# One antibody, one glutaredoxin-like domain: reading the interface change by change

Target, a glutaredoxin-like domain (DUF836) from the pseudomallei group: MSSAARFTLYGRGWCHLCDDMRDALAPVAAEFSAGVDYVDIDADPALVARYDEDVPVLLLDGIEVCRHRFDDARVREALARRAP

Starting antibody, heavy-chain and light-chain variable domains, each numbered sequentially from its own first residue: VH: EVQLVESGPALVKPTQTLTLTCSFSGFSLDDSRIGLSWIRQPPGKALEWLALIKVRGSSDYITYSSSLKTRLTISKDTSKSQVVLTMTNMDPVDTATYYCARGDEASPRSGVAFDLWGRGTLVTVSS VL: QPVLTQPPSASGTPGQRVTISCSGSSSNIGVYRVSWYQQVPGTAPKLLIYGNSNRPSGVPDRFSGSKSATSASLAISGLQSEDEADYYCAAQDLSNPYGLVFGGGTKLTVL

Co-folded model of the target and the binder:
């Protein structure tokens, strides 16, 4: 038994791919009643060191699903595997 | 063909509000990779970044210099190809040339940089 | 006061190689990429270097940039009289990550 699904999206403020991923994720997250935590990597030097060139990076429940561009199929597959 | 032109008053009295307009041509701010900033330079002194605006989806992404953010407002009017900066409570130390500058997010490895600058407009704040 | 520290002046003779330093911290150059701007007196700044070491189209390859730890360097080889200008380094800073902090500028004189 798990709580509602929760996405983490690592991105930054001036990042068009991050903006695109955020916009693409929103309707899918709403459809599955999933939470979304947007994390700006520029708030933490450790996150910049880890994700600098890689943003955006999308995780579902801490496990990476896709990066750079939204992958609808992989996201929906990951959500489906999560179901009880 | 690509241009930025700053306009506004040359003289402002202390405590007044400054309104500056950047008119741009040859590109669009609807491109989410493009950001437009205001940067100023007091006479004989260093450059100081003030504000950034860029499109994000159906809205704008806006950020300000932390030391000046309570005095600054940046906005755009896409129908006029303009970006407007308002700075409240002007003081003689705010005397500077004000530049409009464009940044292009060409690659994740680029960092923030401004590849196109207007000629600047001198604003003098004096009684 | 500028967040990034540059020498206030530098000089060289035509043909010489000159290096301009830019000293920052772990909150800016240590984390973010560096850009450099040339400003001929009375004119607007012009982008010379972005992403630490990349040249925009139209900038000669005698201009080069580098970064190490919390410092950056602009090198000008084959110095020419037209290179006489003010040079500014810039980087993002964690305190305001979406904007730039600038160096105080270096006045380069070509003797």
């Amino acid at each position: 038994m798990s709580s509602a699904a929760r996405f983490t999206l690592y991105g930054r403020g001036w990042c068009h791919l991050c903006d695109d991923m955020r916009d693409a994720l929103a309707p899918v997250a709403a459809e599955f009643s999933a939470g979304v935590d947007y994390v700006d990597i520029d708030a933490d030097p450790a996150l910049v060191a880890r994700y600098d060139e890689d943003v955006p990076v999308l995780l579902l429940d801490g496990i990476e699903v896709c990066r750079h561009r939204f992958d609808d199929a992989r996201v929906r597959e990951a959500l489906a595997r999560r179901a009880p | 063909e690509v241009q930025l032109v700053e306009s506004g008053p040359a003289l402002v009295k202390p405590t007044q509000t400054l309104t500056l307009t950047c008119s741009f041509s040859g590109f669009s701010l609807d491109d989410s990779r493009i950001g437009l900033s205001w940067i100023r330079q007091p006479p004989g002194k260093a450059l100081e970044w003030l504000a950034l605006i860029k499109v994000r989806g159906s809205s704008d992404y806006i950020t300000y210099s932390s030391s000046l953010k309570t005095r600054l407002t940046i906005s755009k009017d896409t129908s006029k190809s303009q970006v407007v900066l308002t700075m409240t409570n002007m003081d003689p130390v705010d005397t500077a040339t004000y530049y409009c500058a464009r940044g292009d997010e060409a690659s994740p490895r680029s960092g923030v940089a401004f590849d196109l600058w207007g000629r600047g407009t001198l604003v003098t704040v004096s009684s | 006061q500028p967040v990034l520290t540059q020498p206030p002046s530098a000089s060289g003779t035509p043909g010489q190689r000159v290096t301009i330093s830019c000293s920052g911290s772990s909150s800016n150059i240590g984390v973010y990429r560096v850009s450099w701007y040339q400003q001929v007196p009375g004119t607007a700044p012009k982008l010379l270097i972005y992403g630490n070491s990349n040249r925009p189209s139209g900038v000669p390859d005698r201009f080069s940039g580098s970064k190490s730890a919390t410092s950056a360097s602009l090198a000008i080889s084959g110095l020419q009289s037209e290179d006489e200008a003010d040079y500014y380094c810039a980087a993002q800073d964690l305190s305001n990550p979406y904007g730039l902090v600038f160096g105080g500028g270096t006045k380069l004189t070509v003797l």

Every structure and every effect on binding described here is computed; none has been measured.

## Step 1: heavy-chain glutamine in place of Lys54, histidine in place of Tyr61

Both residues sit in CDR-H2. Heavy-chain Lys54 lies against the target's Trp14 and forms a salt bridge with its Asp19, while heavy-chain Tyr61 rests on the target's Gly13. Is the binding of the antibody to the target lower or higher after glutamine replaces the lysine and histidine replaces the tyrosine?

Result: Lower, by prediction. The modelling finds no reliable placement for the variant, so there are no new contacts to read. Glutamine is neutral and cannot keep a salt bridge with Asp19, which may explain part of the loss, but the two changes came together and share the blame. The parent stays as it was.

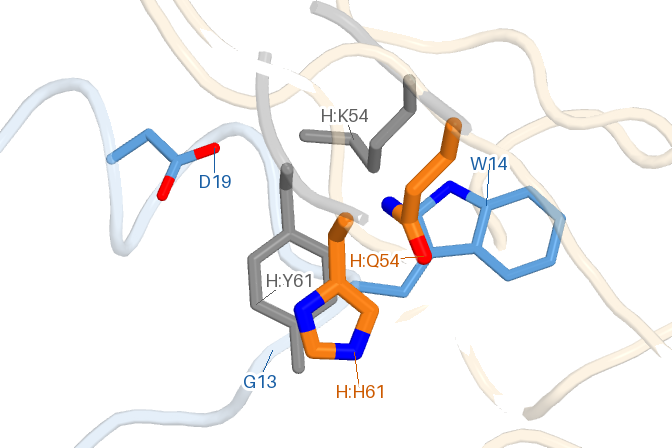
Close-up of heavy-chain glutamine in place of Lys54 and histidine in place of Tyr61, with the old side chains gray, the new ones orange, and target residues Gly13, Trp14 and Asp19 blue. Only one of the repeated predictions is pictured each time, with dashes for its possible hydrogen bonds; the text counts only contacts that most of the models share.

## Step 2: heavy-chain tyrosine in place of Arg56, alanine in place of Arg109

Heavy-chain Arg56, in CDR-H2, packs against the target's Asp19 but also sits near Arg22, a like charge. Heavy-chain Arg109, in CDR-H3, forms a salt bridge with the target's Glu53. Would putting tyrosine at the first position and alanine at the second likely compromise the hold of the antibody on the target?

Result: Yes, likely compromising it, and the predicted drop is large. Again no dependable pose emerges. Two positive charges leave a surface rich in acidic residues at once, which may be the trouble, though the pair cannot show which arginine matters more. The parent is unchanged.

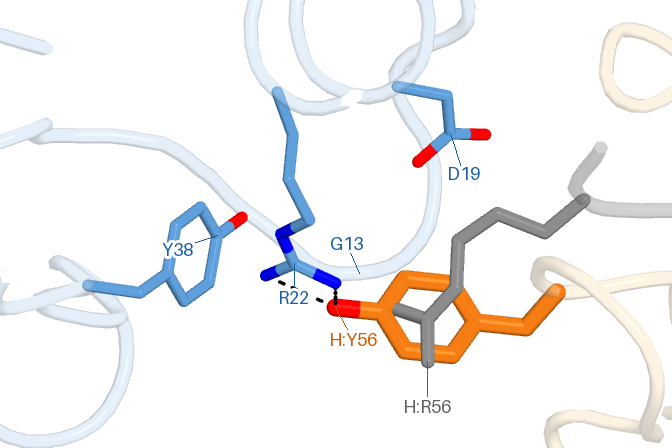
Close-up of heavy-chain tyrosine in place of Arg56, with target residues Gly13, Asp19, Arg22 and Tyr38.

## Step 3: light-chain arginine in place of Leu94

Light-chain Leu94, in CDR-L3, makes a greasy contact with the target's Pro45. Before I put arginine in place of Leu94 on the order sheet, tell me: does it hurt binding to the target?

Result: No, it's essentially neutral in the predictions. The antibody shifts, and Arg94 now lies against the target's Ala43. Elsewhere, heavy-chain Arg56 gains a salt bridge with Asp23. Three contacts disappear: the backbone hydrogen bond from heavy-chain Arg33 to Trp14, the packing of heavy-chain Tyr61 on Gly13, and the hydrogen bond from light-chain Tyr32 to Asp42. Perhaps the new salt bridge offsets those losses. With no gain to show, the change is not carried forward.

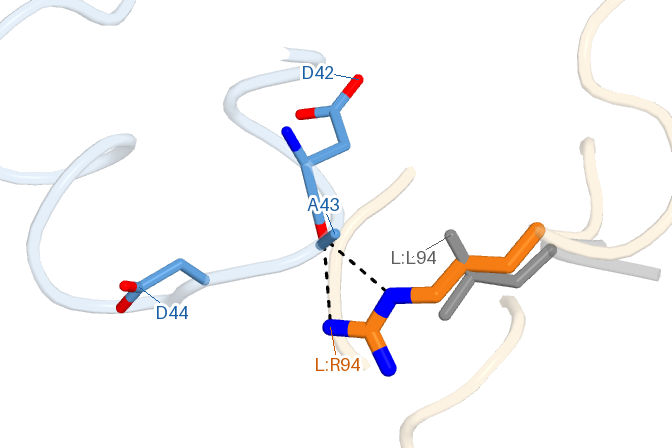
Close-up of light-chain arginine in place of Leu94, the old antibody laid onto the new pose, with target residues Asp42, Ala43 and Asp44.

## Step 4: heavy-chain histidine in place of Pro108, proline in place of Val112

Both positions are in CDR-H3. Heavy-chain Pro108 only grazes the target's Glu53, whereas heavy-chain Val112 packs on Trp14. With histidine at 108 and proline at 112, is the binding of the antibody to the target lower or higher?

Result: Higher, according to the predictions. His108 now packs on the target's Cys15, and Pro112 keeps the contact with Trp14. The antibody shifts: light-chain Leu94 reaches Asp42, and the backbone of light-chain Tyr98 hydrogen-bonds to Trp14. The same three contacts that vanished in step 3 vanish here too. Histidine's larger, more polar side chain may give position 108 more to work with, but this step alone cannot divide the credit. Both changes enter the parent.

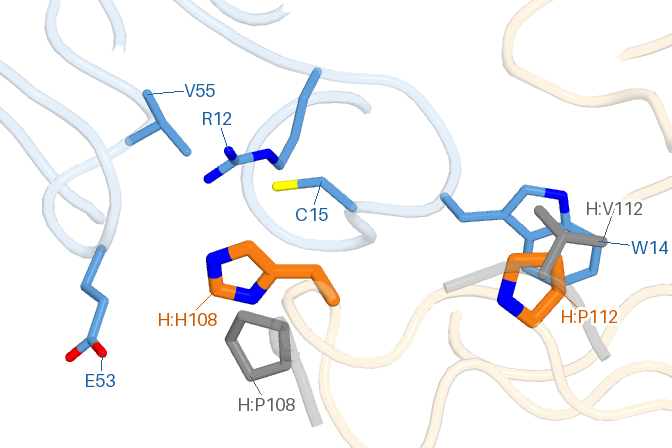
Close-up of heavy-chain histidine in place of Pro108 and proline in place of Val112, the old antibody laid onto the new pose, with target residues Arg12, Trp14, Cys15, Glu53 and Val55.

## Step 5: light-chain alanine in place of Tyr32, arginine in place of Tyr98

In the new parent, light-chain Tyr32 of CDR-L1 packs on the target's Asp42. Light-chain Tyr98 of CDR-L3 packs on Gly13 and Trp14, and its backbone hydrogen-bonds to Trp14. Would alanine at 32 and arginine at 98 likely compromise the hold of the antibody on the target?

Result: Yes, likely compromising it, with a large predicted loss. The model settles on no trustworthy pose. Two aromatic rings go at once, and losing that flat, greasy surface is a plausible cause, though the step cannot say which ring counts more. The parent stays.

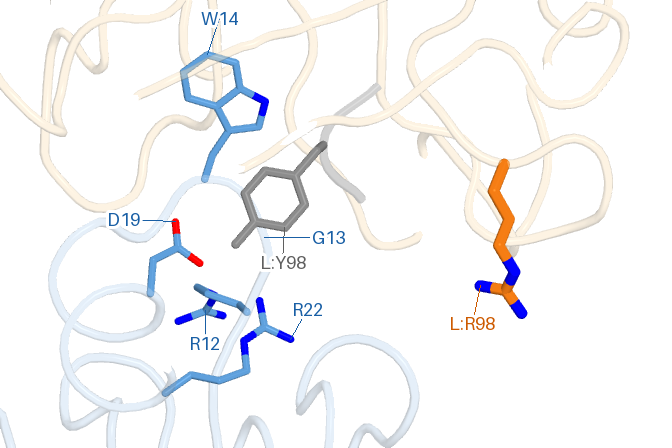
Close-up of light-chain arginine in place of Tyr98, the variant laid onto the earlier design's pose, with target residues Arg12, Gly13, Trp14, Asp19 and Arg22.

## Step 6: heavy-chain valine in place of Asp104

Heavy-chain Asp104 stands in CDR-H3 and makes only marginal contact with the target's Trp14. Before I put valine in place of Asp104 on the order sheet, tell me: does it hurt binding to the target?

Result: No, it actually helps, the predictions say. Val104 touches Trp14 as lightly as the aspartate did. Heavy-chain Arg109 trades its salt bridge with Glu53 for a hydrogen bond to that residue's backbone and packing on Val55. An uncharged, greasy side chain may simply suit the neighbourhood of a tryptophan better than a negative charge, but such faint contacts do not fully explain the gain. Valine joins the parent.

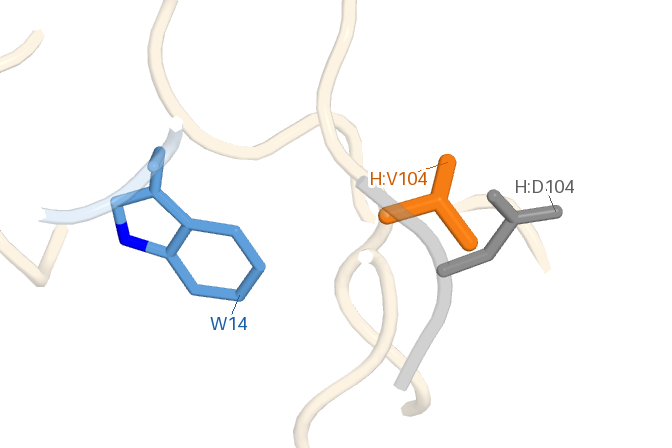
Close-up of heavy-chain valine in place of Asp104, with target residue Trp14.

## Step 7: light-chain isoleucine in place of Tyr98

Here light-chain Tyr98 changes alone. In the current parent it packs on the target's Gly13, and its backbone hydrogen-bonds to Trp14. Is the binding of the antibody to the target lower or higher with isoleucine there?

Result: Lower, in the predictions. Yet Ile98 keeps both contacts and adds packing on Trp14, and light-chain Val31 gains packing on the target's Val48. By contacts alone, this should look no poorer. What is missing is the aromatic ring, so the likely inference is that position 98 wants a ring and not just grease. The parent keeps its tyrosine.

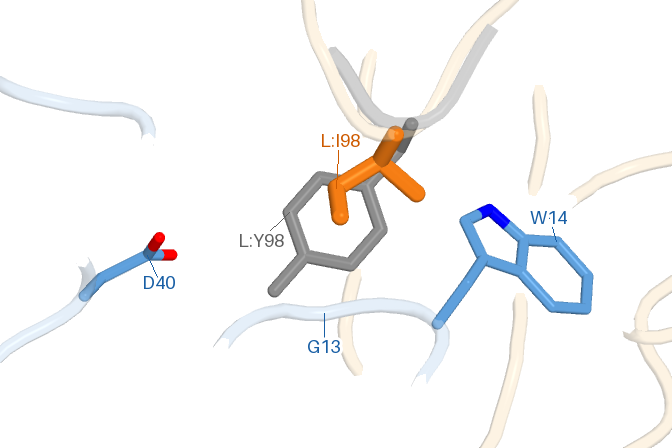
Close-up of light-chain isoleucine in place of Tyr98, with target residues Gly13, Trp14 and Asp40.

## Step 8: heavy-chain isoleucine in place of Ala106, light-chain phenylalanine in place of Tyr32

Heavy-chain Ala106, in CDR-H3, has no lasting contact with the target. Light-chain Tyr32, in CDR-L1, packs on the target's Asp42 and hydrogen-bonds to it. Would isoleucine at the first and phenylalanine at the second likely compromise the hold of the antibody on the target?

Result: Yes, likely compromising it, by prediction. Ile106 still finds no lasting contact. Phe32 keeps the packing on Asp42 but, lacking a hydroxyl, loses the hydrogen bond. Heavy-chain Arg109 regains its salt bridge with Glu53 and leaves Val55. The lost hydrogen bond and the bulkier isoleucine are both candidates, and nothing here separates them. Neither change is kept.

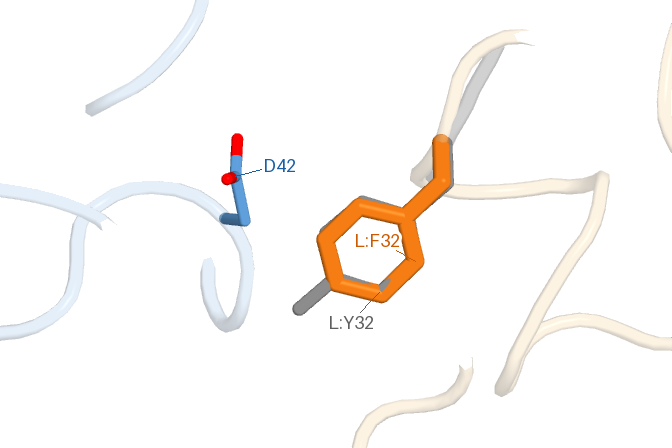
Close-up of light-chain phenylalanine in place of Tyr32, the old antibody laid onto the new pose, with target residue Asp42.

## Step 9: heavy-chain arginine in place of Lys54, valine in place of Pro112

In the parent, heavy-chain Lys54 packs on the target's Trp14, and its side chain hydrogen-bonds to the backbone of Gly13. Heavy-chain Pro112 also packs on Trp14; valine is what the starting design had there. Before I put arginine at 54 and valine at 112 on the order sheet, tell me: does the pair hurt binding to the target?

Result: Yes, predicted binding suffers badly. No credible pose comes back, so there are no contacts to explain it. Arginine keeps the positive charge, so charge alone is not the answer; its greater bulk beside Trp14 may be a problem, and so may the return of valine. The parent holds.

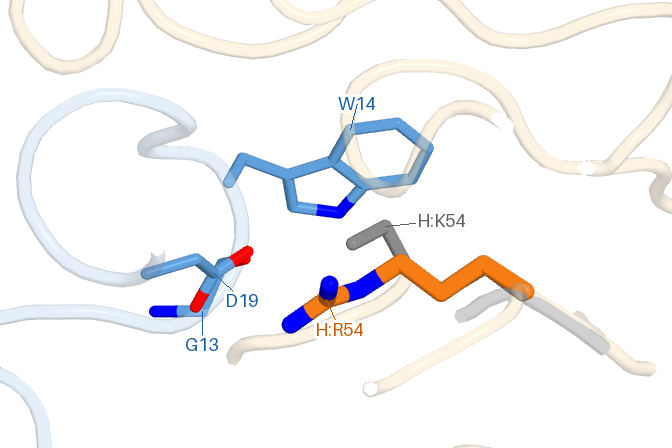
Close-up of heavy-chain arginine in place of Lys54, the variant laid onto the earlier design's pose, with target residues Gly13, Trp14 and Asp19.

## Step 10: heavy-chain threonine in place of Ser32

Heavy-chain Ser32, in CDR-H1, just brushes the target's His16 and Asp19. Is the binding of the antibody to the target lower or higher once threonine stands there?

Result: Neither; it is predicted to be essentially the same. Thr32 still brushes His16. Heavy-chain Ser58 gains hydrogen bonds to Asp23 through both backbone and side chain, while heavy-chain Arg109 loses its packing on Val55. Threonine is only slightly larger than serine and just as able to hydrogen-bond, so a small effect at the edge of the interface is unsurprising. The parent keeps serine.

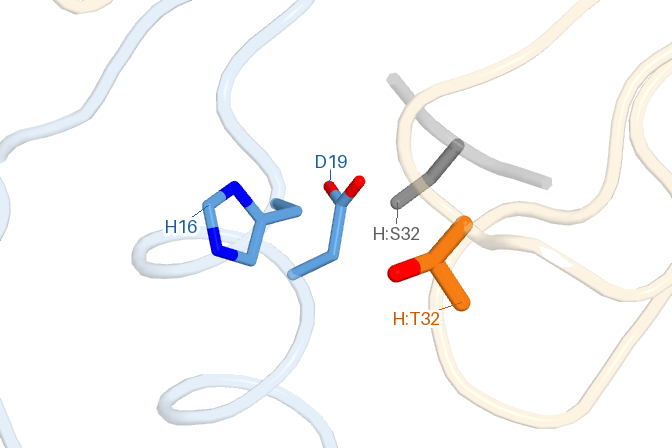
Close-up of heavy-chain threonine in place of Ser32, with target residues His16 and Asp19.

## Step 11: heavy-chain glycine in place of Arg109, light-chain phenylalanine in place of Tyr98

Heavy-chain Arg109 packs on the target's Glu53 and Val55, and its side chain hydrogen-bonds to the backbone of Glu53. Light-chain Tyr98 packs on Gly13, with its backbone bonded to Trp14. Would glycine at 109 and phenylalanine at 98 likely compromise the hold of the antibody on the target?

Result: Unlikely; the hold would probably tighten, in the model's view. Gly109 makes a backbone hydrogen bond to the target's Arg12, and Phe98 keeps both contacts of the tyrosine. Light-chain Val31 gains packing on Val48, and light-chain Arg33 gains packing on Glu53. Phenylalanine keeps the ring that isoleucine lacked, which fits step 7, but the two changes share the credit. Both join the parent.

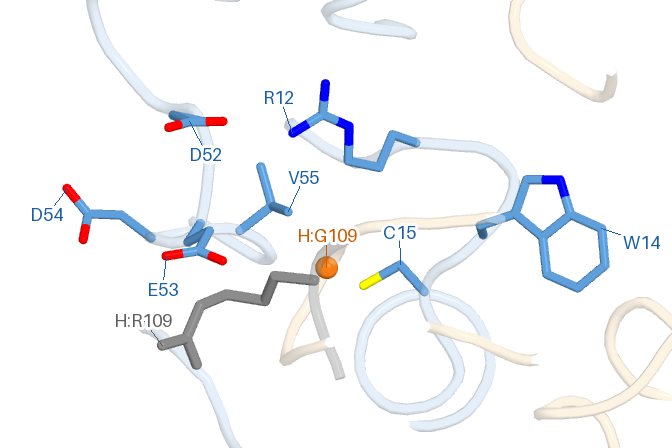
Close-up of heavy-chain glycine in place of Arg109, with target residues Arg12, Trp14, Cys15, Asp52, Glu53, Asp54 and Val55.

## Step 12: heavy-chain glutamate in place of Gly109

Position 109 again, this time alone. Heavy-chain Gly109 offers its backbone hydrogen bond to the target's Arg12. Before I put glutamate in place of Gly109 on the order sheet, tell me: does it hurt binding to the target?

Result: Yes, binding suffers, and the predicted loss is large. Glu109 finds no lasting contact, and the bond to Arg12 is gone. Heavy-chain Arg33 loses its hydrogen bond to His16, and light-chain Leu94 leaves Pro45. There are gains, too: heavy-chain Glu105 bonds to the backbone of Cys15, heavy-chain Ser110 packs on Arg12, and light-chain Phe98 packs on Trp14. A negative charge probably sits poorly in a region that holds the target's Asp52 and Glu53. Glycine stays in the parent.

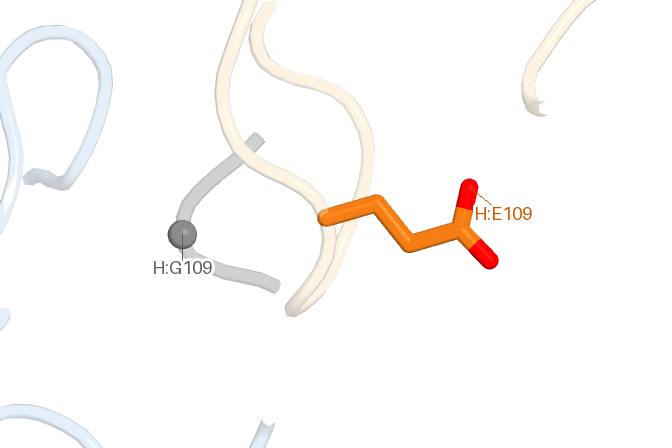
Close-up of heavy-chain glutamate in place of Gly109, the old antibody laid onto the new pose.

## Step 13: heavy-chain proline in place of His108

Heavy-chain His108 now packs on the target's Leu17 and His68, and its side chain hydrogen-bonds to the backbone of Val55. Proline was the starting residue here. Is the binding of the antibody to the target lower or higher if it returns?

Result: Lower, as predicted. Pro108 merely skims Leu17 and Glu53. Proline's side chain cannot form a hydrogen bond, so losing that link to Val55 is a likely reason. Because nothing else changed, this step supports histidine itself in the present parent, which keeps it.

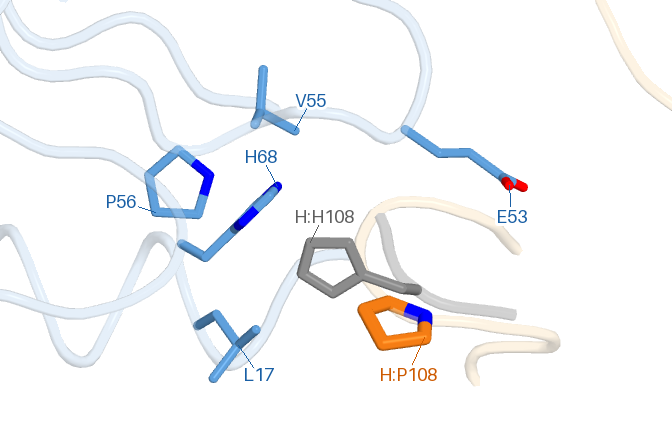
Close-up of heavy-chain proline in place of His108, with target residues Leu17, Glu53, Val55, Pro56 and His68.

## Step 14: heavy-chain lysine in place of Arg33, light-chain phenylalanine in place of Tyr32

Heavy-chain Arg33, in CDR-H1, packs on the target's His16 and hydrogen-bonds to it. Light-chain Tyr32 packs on Asp42 and hydrogen-bonds to it. Would lysine at the first and phenylalanine at the second likely compromise the hold of the antibody on the target?

Result: Unlikely; the hold probably stays the same, by prediction. Both newcomers keep the packing and lose the hydrogen bond. Heavy-chain Ser58 gains a backbone hydrogen bond to Asp23, and light-chain Val31 gains packing on Pro45, which may compensate. Lysine preserves the positive charge, and phenylalanine preserves the ring. Neither change is adopted.

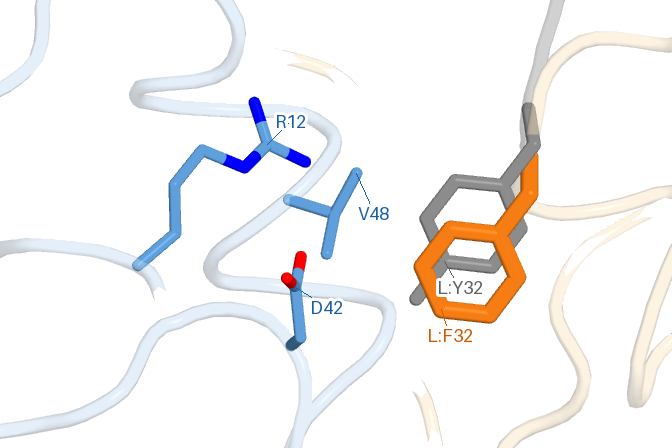
Close-up of light-chain phenylalanine in place of Tyr32, with target residues Arg12, Asp42 and Val48.

## Step 15: light-chain tyrosine in place of Arg33

Light-chain Arg33, in CDR-L1, forms salt bridges with the target's Asp52 and Glu53 and packs on Glu53, despite sitting near Arg12, a like charge. Before I put tyrosine in place of Arg33 on the order sheet, tell me: does it hurt binding to the target?

Result: Yes, binding suffers, with a large predicted loss from this single change. Tyr33 manages one hydrogen bond to Glu53. A neutral side chain cannot replace salt bridges to two acids, which is the likely reason. The parent keeps its arginine.

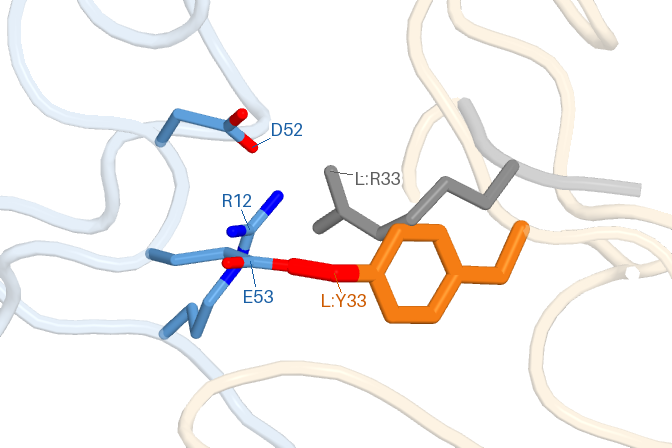
Close-up of light-chain tyrosine in place of Arg33, with target residues Arg12, Asp52 and Glu53.

## Step 16: heavy-chain valine in place of Arg33, tyrosine in place of Ser110

Heavy-chain Arg33 packs on and hydrogen-bonds to the target's His16. Heavy-chain Ser110, in CDR-H3, shares a backbone-to-backbone hydrogen bond with Trp14. Is the binding of the antibody to the target lower or higher with valine at 33 and tyrosine at 110?

Result: Lower, in the predictions. Val33 still packs on His16 but cannot hydrogen-bond through its side chain. Tyr110 packs on Arg12 and Glu53 and bonds to Asp52, yet the backbone link to Trp14 is gone. Light-chain Phe98 gains Trp14, while light-chain Val31 loses Val48. The lost hydrogen bonds may outweigh the new contacts, but the two changes cannot be separated. The parent stands.

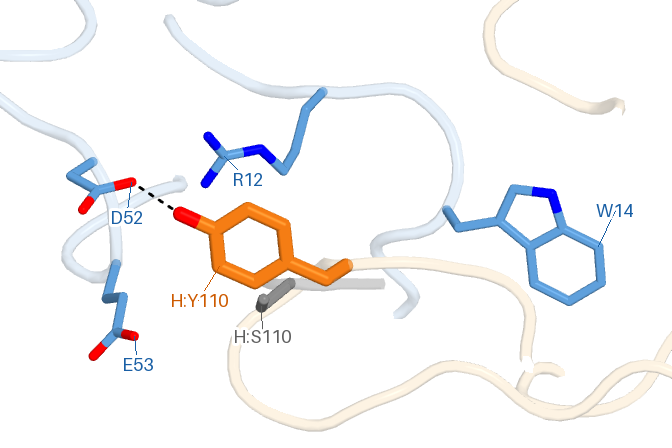
Close-up of heavy-chain tyrosine in place of Ser110, with target residues Arg12, Trp14, Asp52 and Glu53.

## The final design

The best design overall is the parent left by step 11. It carries heavy-chain Val104, His108, Gly109 and Pro112, and light-chain Phe98. It is predicted to bind far better than the starting antibody, through an interface modelled with confidence.

Final antibody, heavy chain and light chain: VH: EVQLVESGPALVKPTQTLTLTCSFSGFSLDDSRIGLSWIRQPPGKALEWLALIKVRGSSDYITYSSSLKTRLTISKDTSKSQVVLTMTNMDPVDTATYYCARGVEASHGSGPAFDLWGRGTLVTVSS VL: QPVLTQPPSASGTPGQRVTISCSGSSSNIGVYRVSWYQQVPGTAPKLLIYGNSNRPSGVPDRFSGSKSATSASLAISGLQSEDEADYYCAAQDLSNPFGLVFGGGTKLTVL

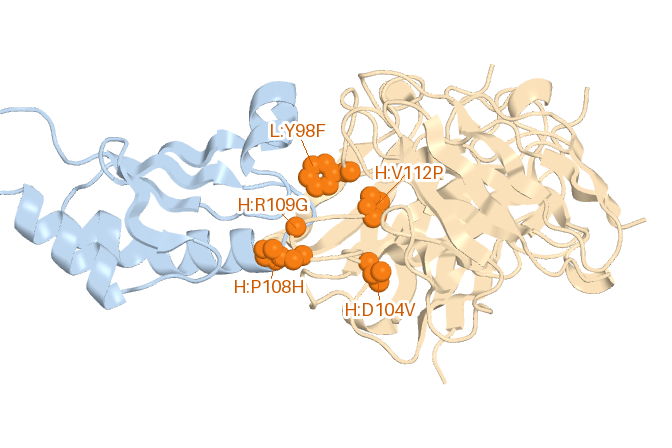
The whole final complex, with the target pale blue, the antibody pale orange, and the side chains that differ from the start shown as orange spheres.

## What this target wants from a binder

The predictions favor a positive charge facing the target's Asp52 and Glu53. Light-chain Arg33 fills that role, and its loss alone is costly. They favor an aromatic side chain at light-chain 98, beside Gly13 and Trp14: isoleucine alone does worse, and phenylalanine serves in the best design. Light-chain 32, against Asp42, seems to tolerate phenylalanine as well as tyrosine, though only paired changes test it.

In CDR-H3, histidine at 108 is favored over proline, valine at 104 over aspartate, and glycine at 109 over glutamate. Proline at 112 belongs to the best design, but its own share is unproven. Near Trp14, Lys54 looks worth keeping, since both replacements failed, each alongside another change. At heavy-chain 33, lysine passes where valine does not, again only in pairs, which hints at a basic residue beside His16.

Light-chain 94 and heavy-chain 32 look forgiving. What the predictions advise against is an added negative charge at heavy-chain 109, near the target's own acids, and the loss of light-chain Arg33. They also teach a caution: a variant can gain contacts and still be predicted to bind less well.